# Nanobody edits on a helical face of a CdiI immunity protein

A glycine interrupted the helix at the centre of this site, leaving backbone exposed where a side chain would normally stand. The target was a CdiI immunity protein domain-containing protein from Micromonosporaceae, and the binder was a 124-residue nanobody. None of the variants was made or assayed; the structures and binding effects were all computed.

Target sequence: MREQNAEPAIDVVRAFLGFKVADAEDLDEIRADLRQTAQVSTRKLRRELAAFEAVLADPPPGELARMVAGEGNWVLDDPSDAAAVAFLGQLAQILRETLDETN

Starting nanobody: QVQLVESGGGLVQAGGSLRLSCAASGRSVDNYFIGWFRRAPGKEREFVATIYVIYGSTFYTDSVKGRFTISRDHAKNTVSLQMNSLRPEDTAVYYCAAIHITSGGPFGDGYTYWGQGTRVTVSA

Predicted structure:
């Protein structure tokens, strides 16, 4: 399908954290929710994965730890941006695995 | 199981440069941080730099920013540390280390795989 409106990758990640991560009890719950979404459509998940990959390739200084703790409501043992990158990497891996198994 | 083998250490005069390499094998390291720690005589091992292998995000300790550059080479499955403007204070054994992204953050005690180390000596 045609490319959607260009929303900044960081804003797509922020929205994902608020909608999918903030109320989840653990990563297994997030994965289960994404699998249900993929049964209906994968288009949004593909846009979300692309946004995660763009942010992970060029992380904005000083923002990711705040976003994980704030919008994501997820307390990391290490509150640094590097630990937030690791967490976003786990979410990106879950997204990729979900998309691979749905095809 | 990840095996890590360092190379590139040696003796260099202050102001010089060295390039360390870390070859990874055993399994895919895409979802690992691979980085460098160093231990100077009489000191505890300290973090130097790390890279998230699949995406290339890099992190450095403050004392090496602007002088050291960590990079990855997908074709050779290696992570390298380019060390420029070396000082006697950079003298240490440098260790390559790897931690899976599920183990938390790249700065803690969670690095699981370690190389045997390569010695860097910076003479005045």
């Amino acid at each position: 399908m045609r490319e959607q409106n260009a929303e900044p990758a960081i804003d797509v990640v922020r929205a994902f954290l608020g909608f999918k991560v903030a109320d989840a009890e653990d990563l297994d719950e997030i994965r289960a929710d994404l699998r249900q979404t993929a049964q209906v459509s994968t288009r949004k998940l593909r846009r979300e994965l692309a946004a995660f990959e763009a942010v992970l390739a060029d992380p904005p200084p000083g923002e990711l730890a705040r976003m994980v703790a704030g919008e994501g409501n997820w307390v990391l043992d290490d509150p640094s941006d590097a630990a937030a990158v690791a967490f976003l990497g786990q979410l990106a891996q879950i997204l990729r695995e979900t998309l691979d198994e749905t095809n | 199981q990840v095996q890590l083998v360092e190379s590139g250490g040696g003796l260099v005069q202050a102001g010089g440069s060295l390039r360390l390499s870390c070859a990874a094998s055993g399994r895919s390291v895409d979802n690992y941080f691979i980085g460098w720690f160093r231990r100077a005589p009489g000191k505890e091992r300290e973090f130097v730099a790390t890279i998230y292998v699949i995406y290339g995000s890099t992190f450095y300790t403050d004392s090496v920013k602007g002088r050291f550059t960590i990079s990855r080479d997908h074709a050779k499955n290696t992570v390298s540390l380019q060390m420029n403007s070396l000082r006697p204070e950079d003298t240490a054994v440098y260790y390559c280390a790897a931690i899976h992204i599920t183990s938390g953050g790249p700065f803690g005690d969670g690095y699981t795989y370690w190389g045997q180390g390569t010695r860097v000596t910076v003479s005045a």

Numbering runs sequentially along each chain, without an antibody scheme. The glycine, target G89, shared its helix with A82, V85 and A86, a low, nonpolar stretch that gave way to Q90, Q93 and R96. Target E53, L56 and P59 lay alongside, and a loop carrying D78 and S80 led into the helix.

The nanobody placed F33 of CDR1 on target A86. From CDR2, Y52 covered target V85 and G89, F59 lay against A82 and V85, and Y55 and S57 met the flank around L56. From CDR3, I101 and T102 reached target Q90, while P106 and F107 sat by A82. Each trial was built on, and compared with, the best design so far, which I call the template.

## Trial 1: Y52R+S57Y

When Y52R+S57Y was introduced into the starting design, predicted binding declined steeply. Binder Y52 had covered target V85 and G89, and S57 had hydrogen-bonded to the backbone of target L56 while touching P59. The variant could not be placed reliably. A charge over a nonpolar patch and a ring in place of a small residue were both plausible culprits, and this trial could not separate them.

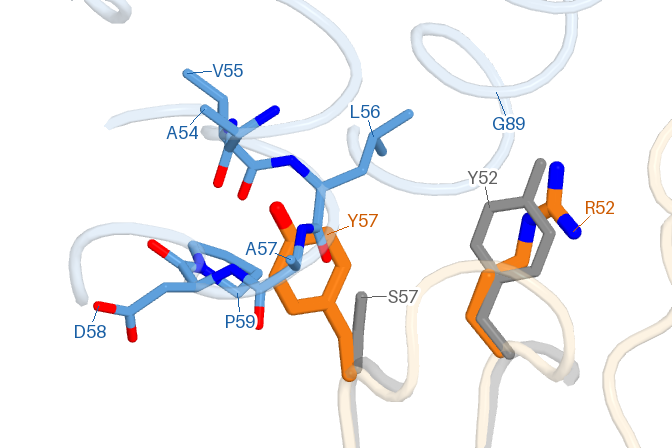
Y52R+S57Y laid onto the template's pose near target L56, P59 and G89, with old side chains gray, new ones orange and target residues blue. Only one of the repeated predictions is pictured each time, with dashes for its possible hydrogen bonds; only those that persist from model to model count as bonds in the text.

## Trial 2: S57A

Following S57A, the target was predicted to be bound better than by the template. The edit gave up the serine's hydrogen bond to the target L56 backbone and kept the contact with target P59. A hydroxyl must shed water to enter an interface, and I suspect this bond did not repay that cost, whereas a methyl group suited the proline ring. S57A was carried forward.

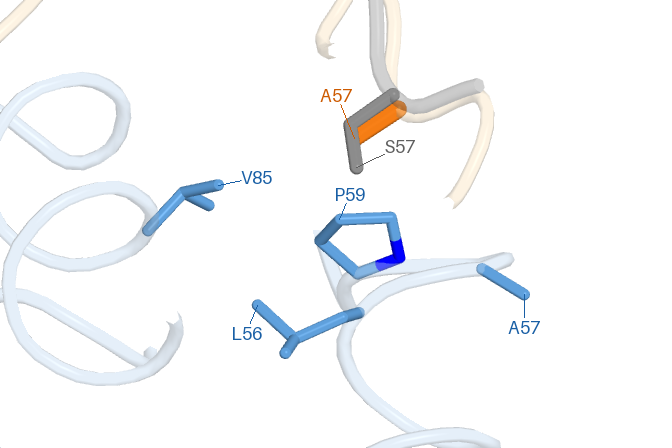
S57A beside target L56, P59 and V85.

## Trial 3: A57V

Applied to the new template, A57V was predicted to be severely detrimental to binding. Alanine had rested against target P59; with valine, no convincing bound arrangement emerged. Valine is also nonpolar but branches right next to the backbone, so crowding seemed the likely cause.

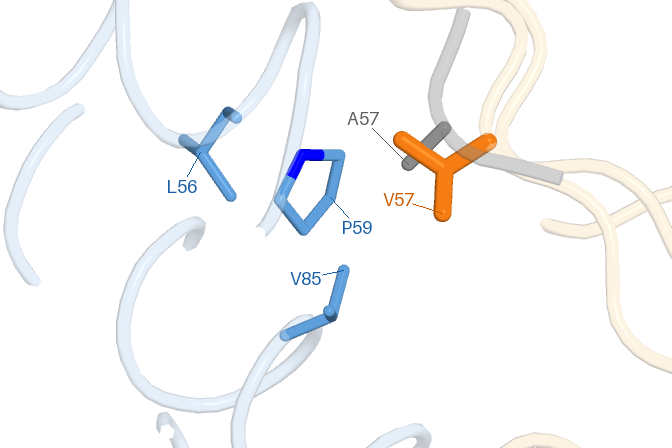
A57V with target L56, P59 and V85.

## Trial 4: A57W

Modelled binding after A57W was far weaker. The small contact between alanine and target P59 gave way to a complex too uncertain to interpret. If the space could not accommodate valine, it presumably had no room for an indole either.

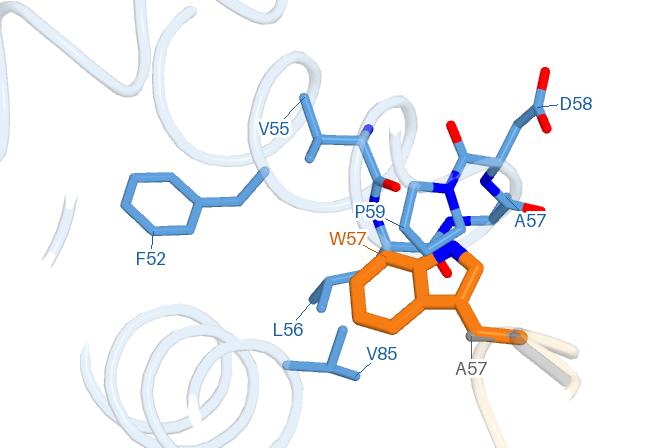
A57W superimposed on the template's pose, near target F52, L56, P59 and V85.

## Trial 5: Y52L

My read on Y52L was a large loss in predicted affinity. The tyrosine had lain across target V85 and G89, and the leucine variant found no dependable pose. A flat ring can approach the backbone exposed by a helical glycine, which a branched aliphatic side chain does less well. I inferred that nonpolar character alone was not enough here.

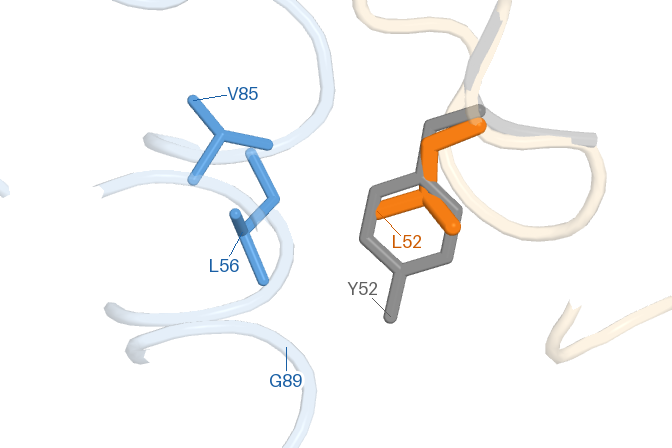
Y52L with target L56, V85 and G89.

## Trial 6: A57I

Judged against the template, the A57I variant's computed hold on the target was far looser. Its placement was too doubtful to show what replaced the alanine's contact with target P59. Isoleucine shares valine's early branch, and together with tryptophan these results pointed to a strict size limit at binder position 57.

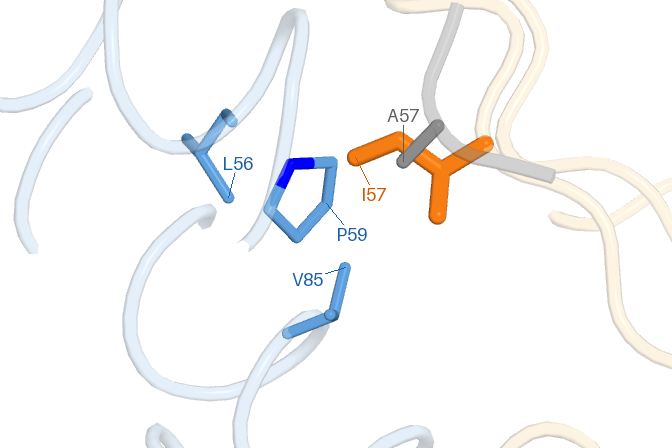
A57I next to target L56, P59 and V85.

## Trial 7: N31H

When N31H went into the template, predicted binding fell sharply. In CDR1, N31 had hydrogen-bonded to target Q93. Histidine made no lasting contact with the target, and binder I101 also lost its contact with target A86. An imidazole can form hydrogen bonds, but the bulkier ring apparently could not present a donor or acceptor where the glutamine needed it.

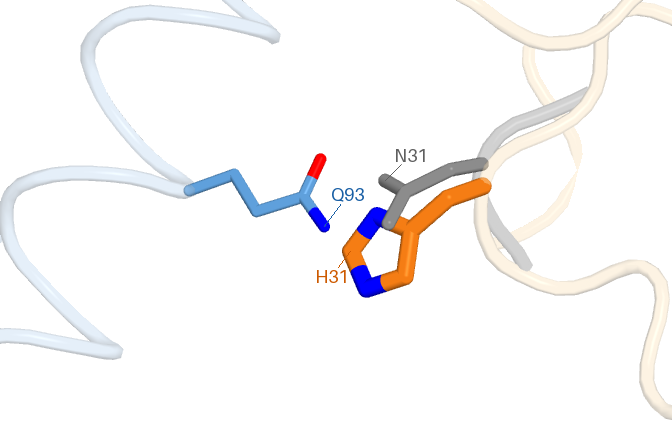
N31H and target Q93.

## Trial 8: G105S

Following G105S, the target was expected to be bound less well than by the template. This CDR3 glycine had only grazed target A82, A83 and A86. Serine leaned on target D78 and hydrogen-bonded to it, while binder Y52 gained a contact with target L56. Those gains did not explain the decline. Perhaps the loop relied on backbone angles that glycine adopts more easily.

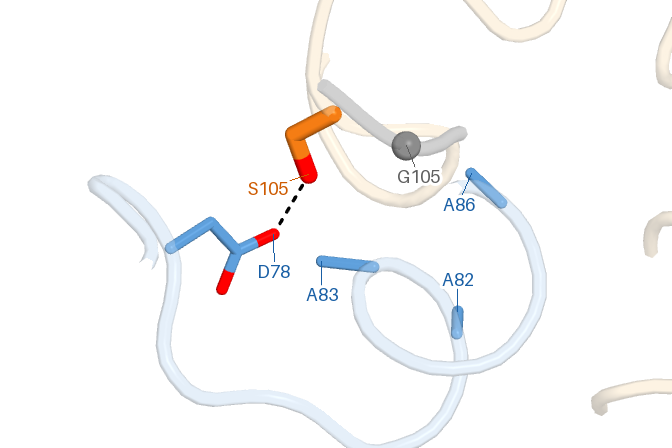
G105S among target D78, A82, A83 and A86.

## Trial 9: F59V

For this binder, F59V was predicted to be very damaging to binding. The phenyl ring had spanned target D81, A82 and V85 at the start of the helix, and with valine the nanobody had no well-defined position. The shorter side chain probably could not reach across that shallow surface.

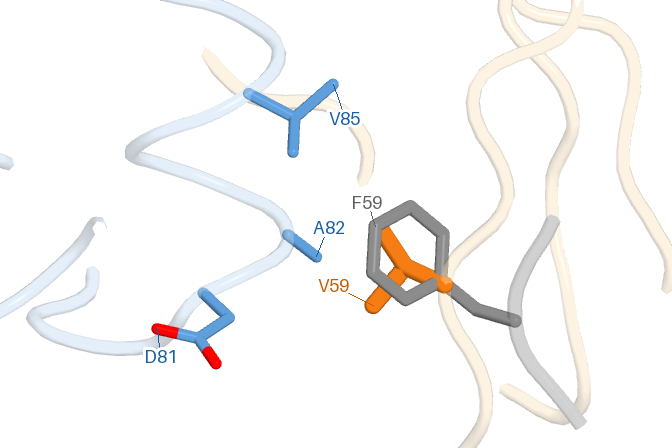
F59V with target D81, A82 and V85.

## Trial 10: I54M

Predicted binding after I54M was stronger. This CDR2 isoleucine had made no consistent contact, whereas methionine brushed target R96. Elsewhere, the backbone of binder I101 gained a hydrogen bond to target Q90. A long, flexible methionine can lie along the aliphatic stem of an arginine, although so light a touch may have been only part of the explanation. I54M joined S57A in the template.

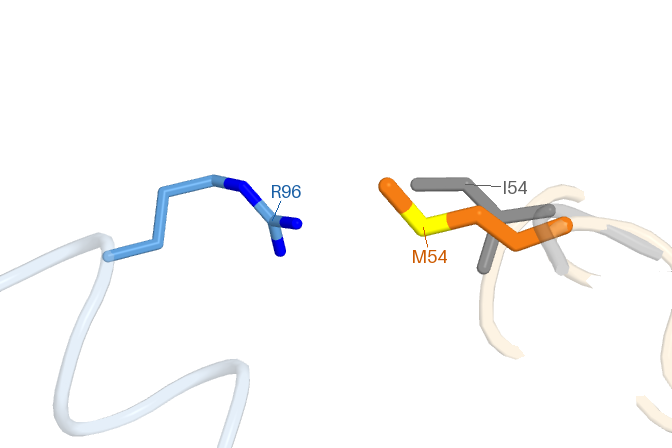
I54M and target R96.

## Trial 11: T102S+F107T

I read T102S+F107T as a gain in computed affinity. At binder position 102, serine kept the contact that threonine had made with target Q90. F107 had pressed against target S80 and A82, while T107 only skimmed these and D78, and neighbouring binder P106 gained a contact with target A83. Removing a large ring beside a polar, acidic loop may have let CDR3 settle closer, but neither edit was tried alone. Both were carried forward.

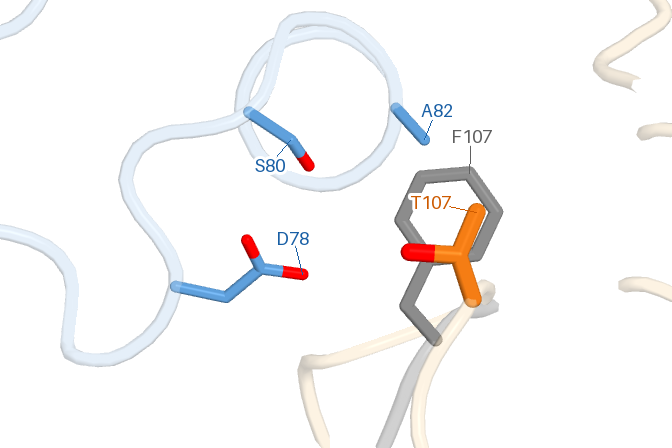
F107T near target D78, S80 and A82.

## Trial 12: N31S+S102L

Compared with the template, the N31S+S102L variant had a looser predicted grip. Binder S31 preserved the hydrogen bond to target Q93, and L102 extended the contact at target Q90 to Q93 and I94.

The whole pose shifted, however. Binder Y52 left target V85 for A86 and hydrogen-bonded to the G89 backbone. Binder A57 picked up target A82, and binder Y55 lost both its hydrogen bond and its packing with target E53. The new contacts seemed not to compensate for disturbing CDR2, though I could not assign the shift to either edit.

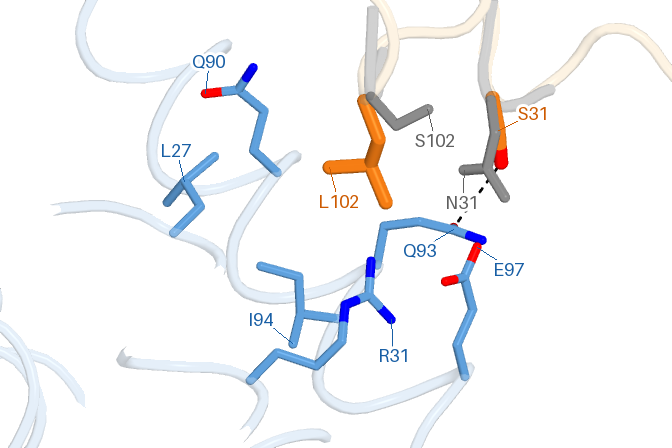
N31S+S102L, with the old binder laid onto the new pose, near target L27, R31, Q90, Q93, I94 and E97.

## Trial 13: F33H

When F33H was put into the template, modelled binding dropped drastically. Phenylalanine had covered target A86, and the histidine variant yielded no trustworthy complex. An alanine methyl offers nothing to the nitrogens of an imidazole, so burying the more polar ring was probably costly.

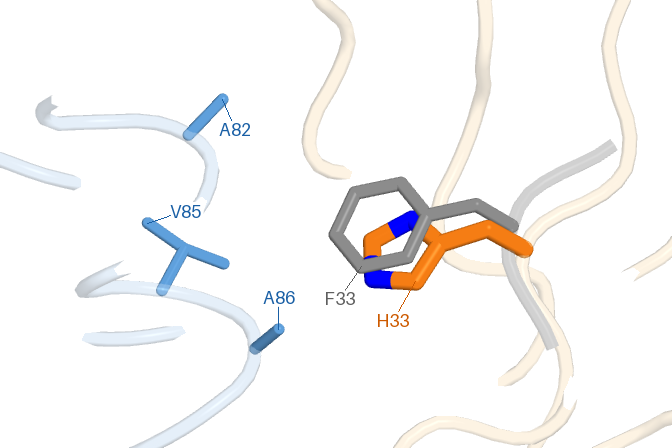
F33H with target A82, V85 and A86.

## Trial 14: T107V

Following T107V, the target was predicted to be bound about as well as by the template. Both side chains made only glancing contact with target D78, S80 and A82. The two have nearly the same shape, and the hydroxyl appeared to matter little at this edge of the interface. The template kept T107.

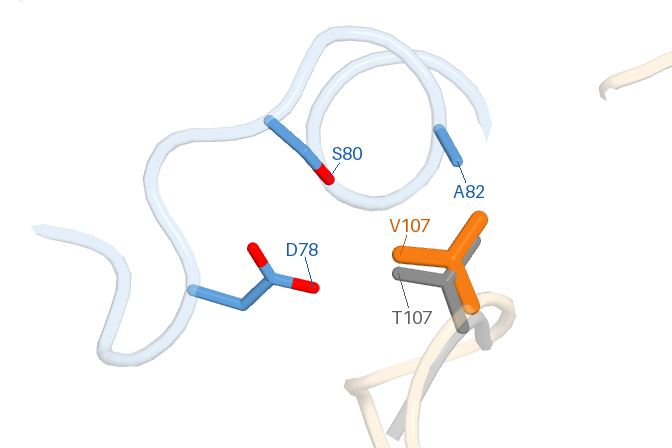
T107V beside target D78, S80 and A82.

## Trial 15: F33W+Y55R

Applied together, F33W+Y55R were predicted to be highly detrimental to binding. Binder F33 had sat on target A86, and Y55 had lain against target E53 and L56 while hydrogen-bonding to E53. No reliable pose remained. Arginine might have paired with the glutamate, but it lacks the ring that met L56, and tryptophan may have been too large over A86. Either edit could have been responsible.

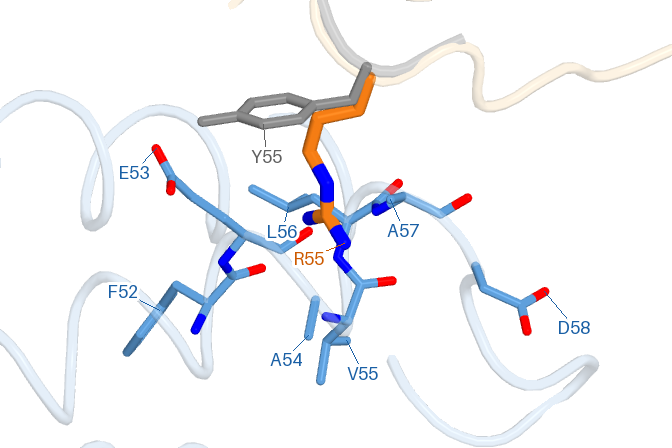
Y55R overlaid on the template's pose, along target F52 to D58, including E53 and L56.

## Trial 16: P106L

Computed binding after P106L was weaker. Proline had touched target A82 and A83, and leucine retained only A82. The compact ring probably fitted these alanines better, and its restraint on the backbone may also have helped shape CDR3.

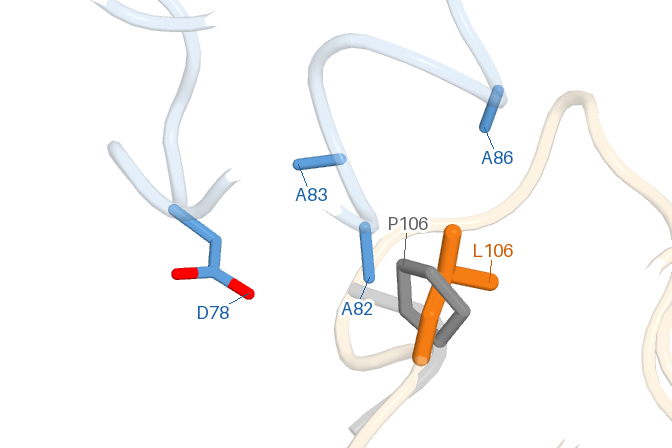
P106L with target D78, A82, A83 and A86.

## Trial 17: F33L

My reading of F33L was a loss in expected affinity. Where phenylalanine had rested squarely on target A86, leucine only just reached A82 and A86. Binder P106 gained a contact with target D78, and binder T107 hydrogen-bonded to that aspartate through both backbone and side chain, without making up the difference. The decline was milder than with histidine, suggesting that position 33 needed nonpolar character first and the reach of a phenyl ring second.

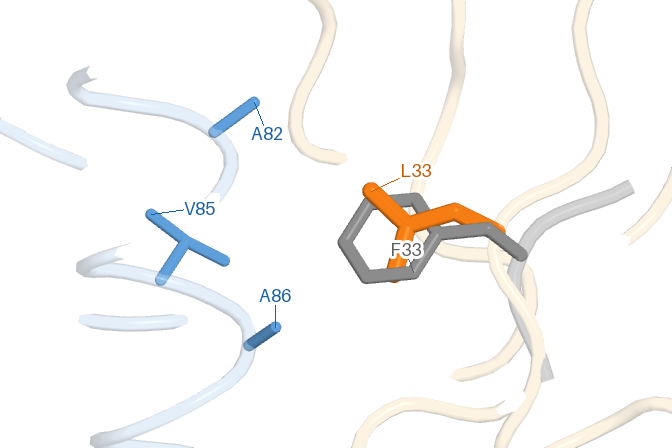
F33L near target A82, V85 and A86.

## The final design: I54M+S57A+T102S+F107T

The best design of the series was the template from trial 11. It was predicted to bind far better than the start, and its interface was confidently modelled, with binder M54 resting against target R96.

Final nanobody: QVQLVESGGGLVQAGGSLRLSCAASGRSVDNYFIGWFRRAPGKEREFVATIYVMYGATFYTDSVKGRFTISRDHAKNTVSLQMNSLRPEDTAVYYCAAIHISSGGPTGDGYTYWGQGTRVTVSA

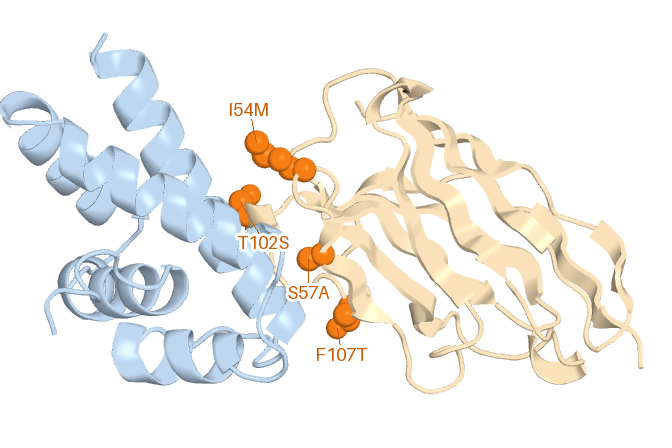
The whole final complex, with the target pale blue, the binder pale orange and the side chains that differ from the start as orange spheres.

## What this target wanted from a binder

The predictions favored aromatic rings over the low, nonpolar face of the helix: binder F33 on target A86, Y52 across V85 and G89, and F59 across D81, A82 and V85. Aliphatic replacements fared worse at each, as did histidine at position 33. Binder Y55 on target E53 and L56, and I101 on A86, G89 and Q90, completed this surface, though neither was edited alone.

Around that core, they favored alanine at binder position 57 against target P59, a small polar residue at 31 able to hydrogen-bond to target Q93, and methionine at 54 reaching target R96. In CDR3 they favored keeping G105 and P106, along with the combination of smaller residues at 102 and 107, where T107 and V107 served about equally.

The things to avoid were branching or bulk at binder position 57, loss of the core rings, and extra contacts that came with CDR2 displaced. Hydrogen bonds alone were a poor guide: predicted binding improved when S57A removed one and declined when G105S added one.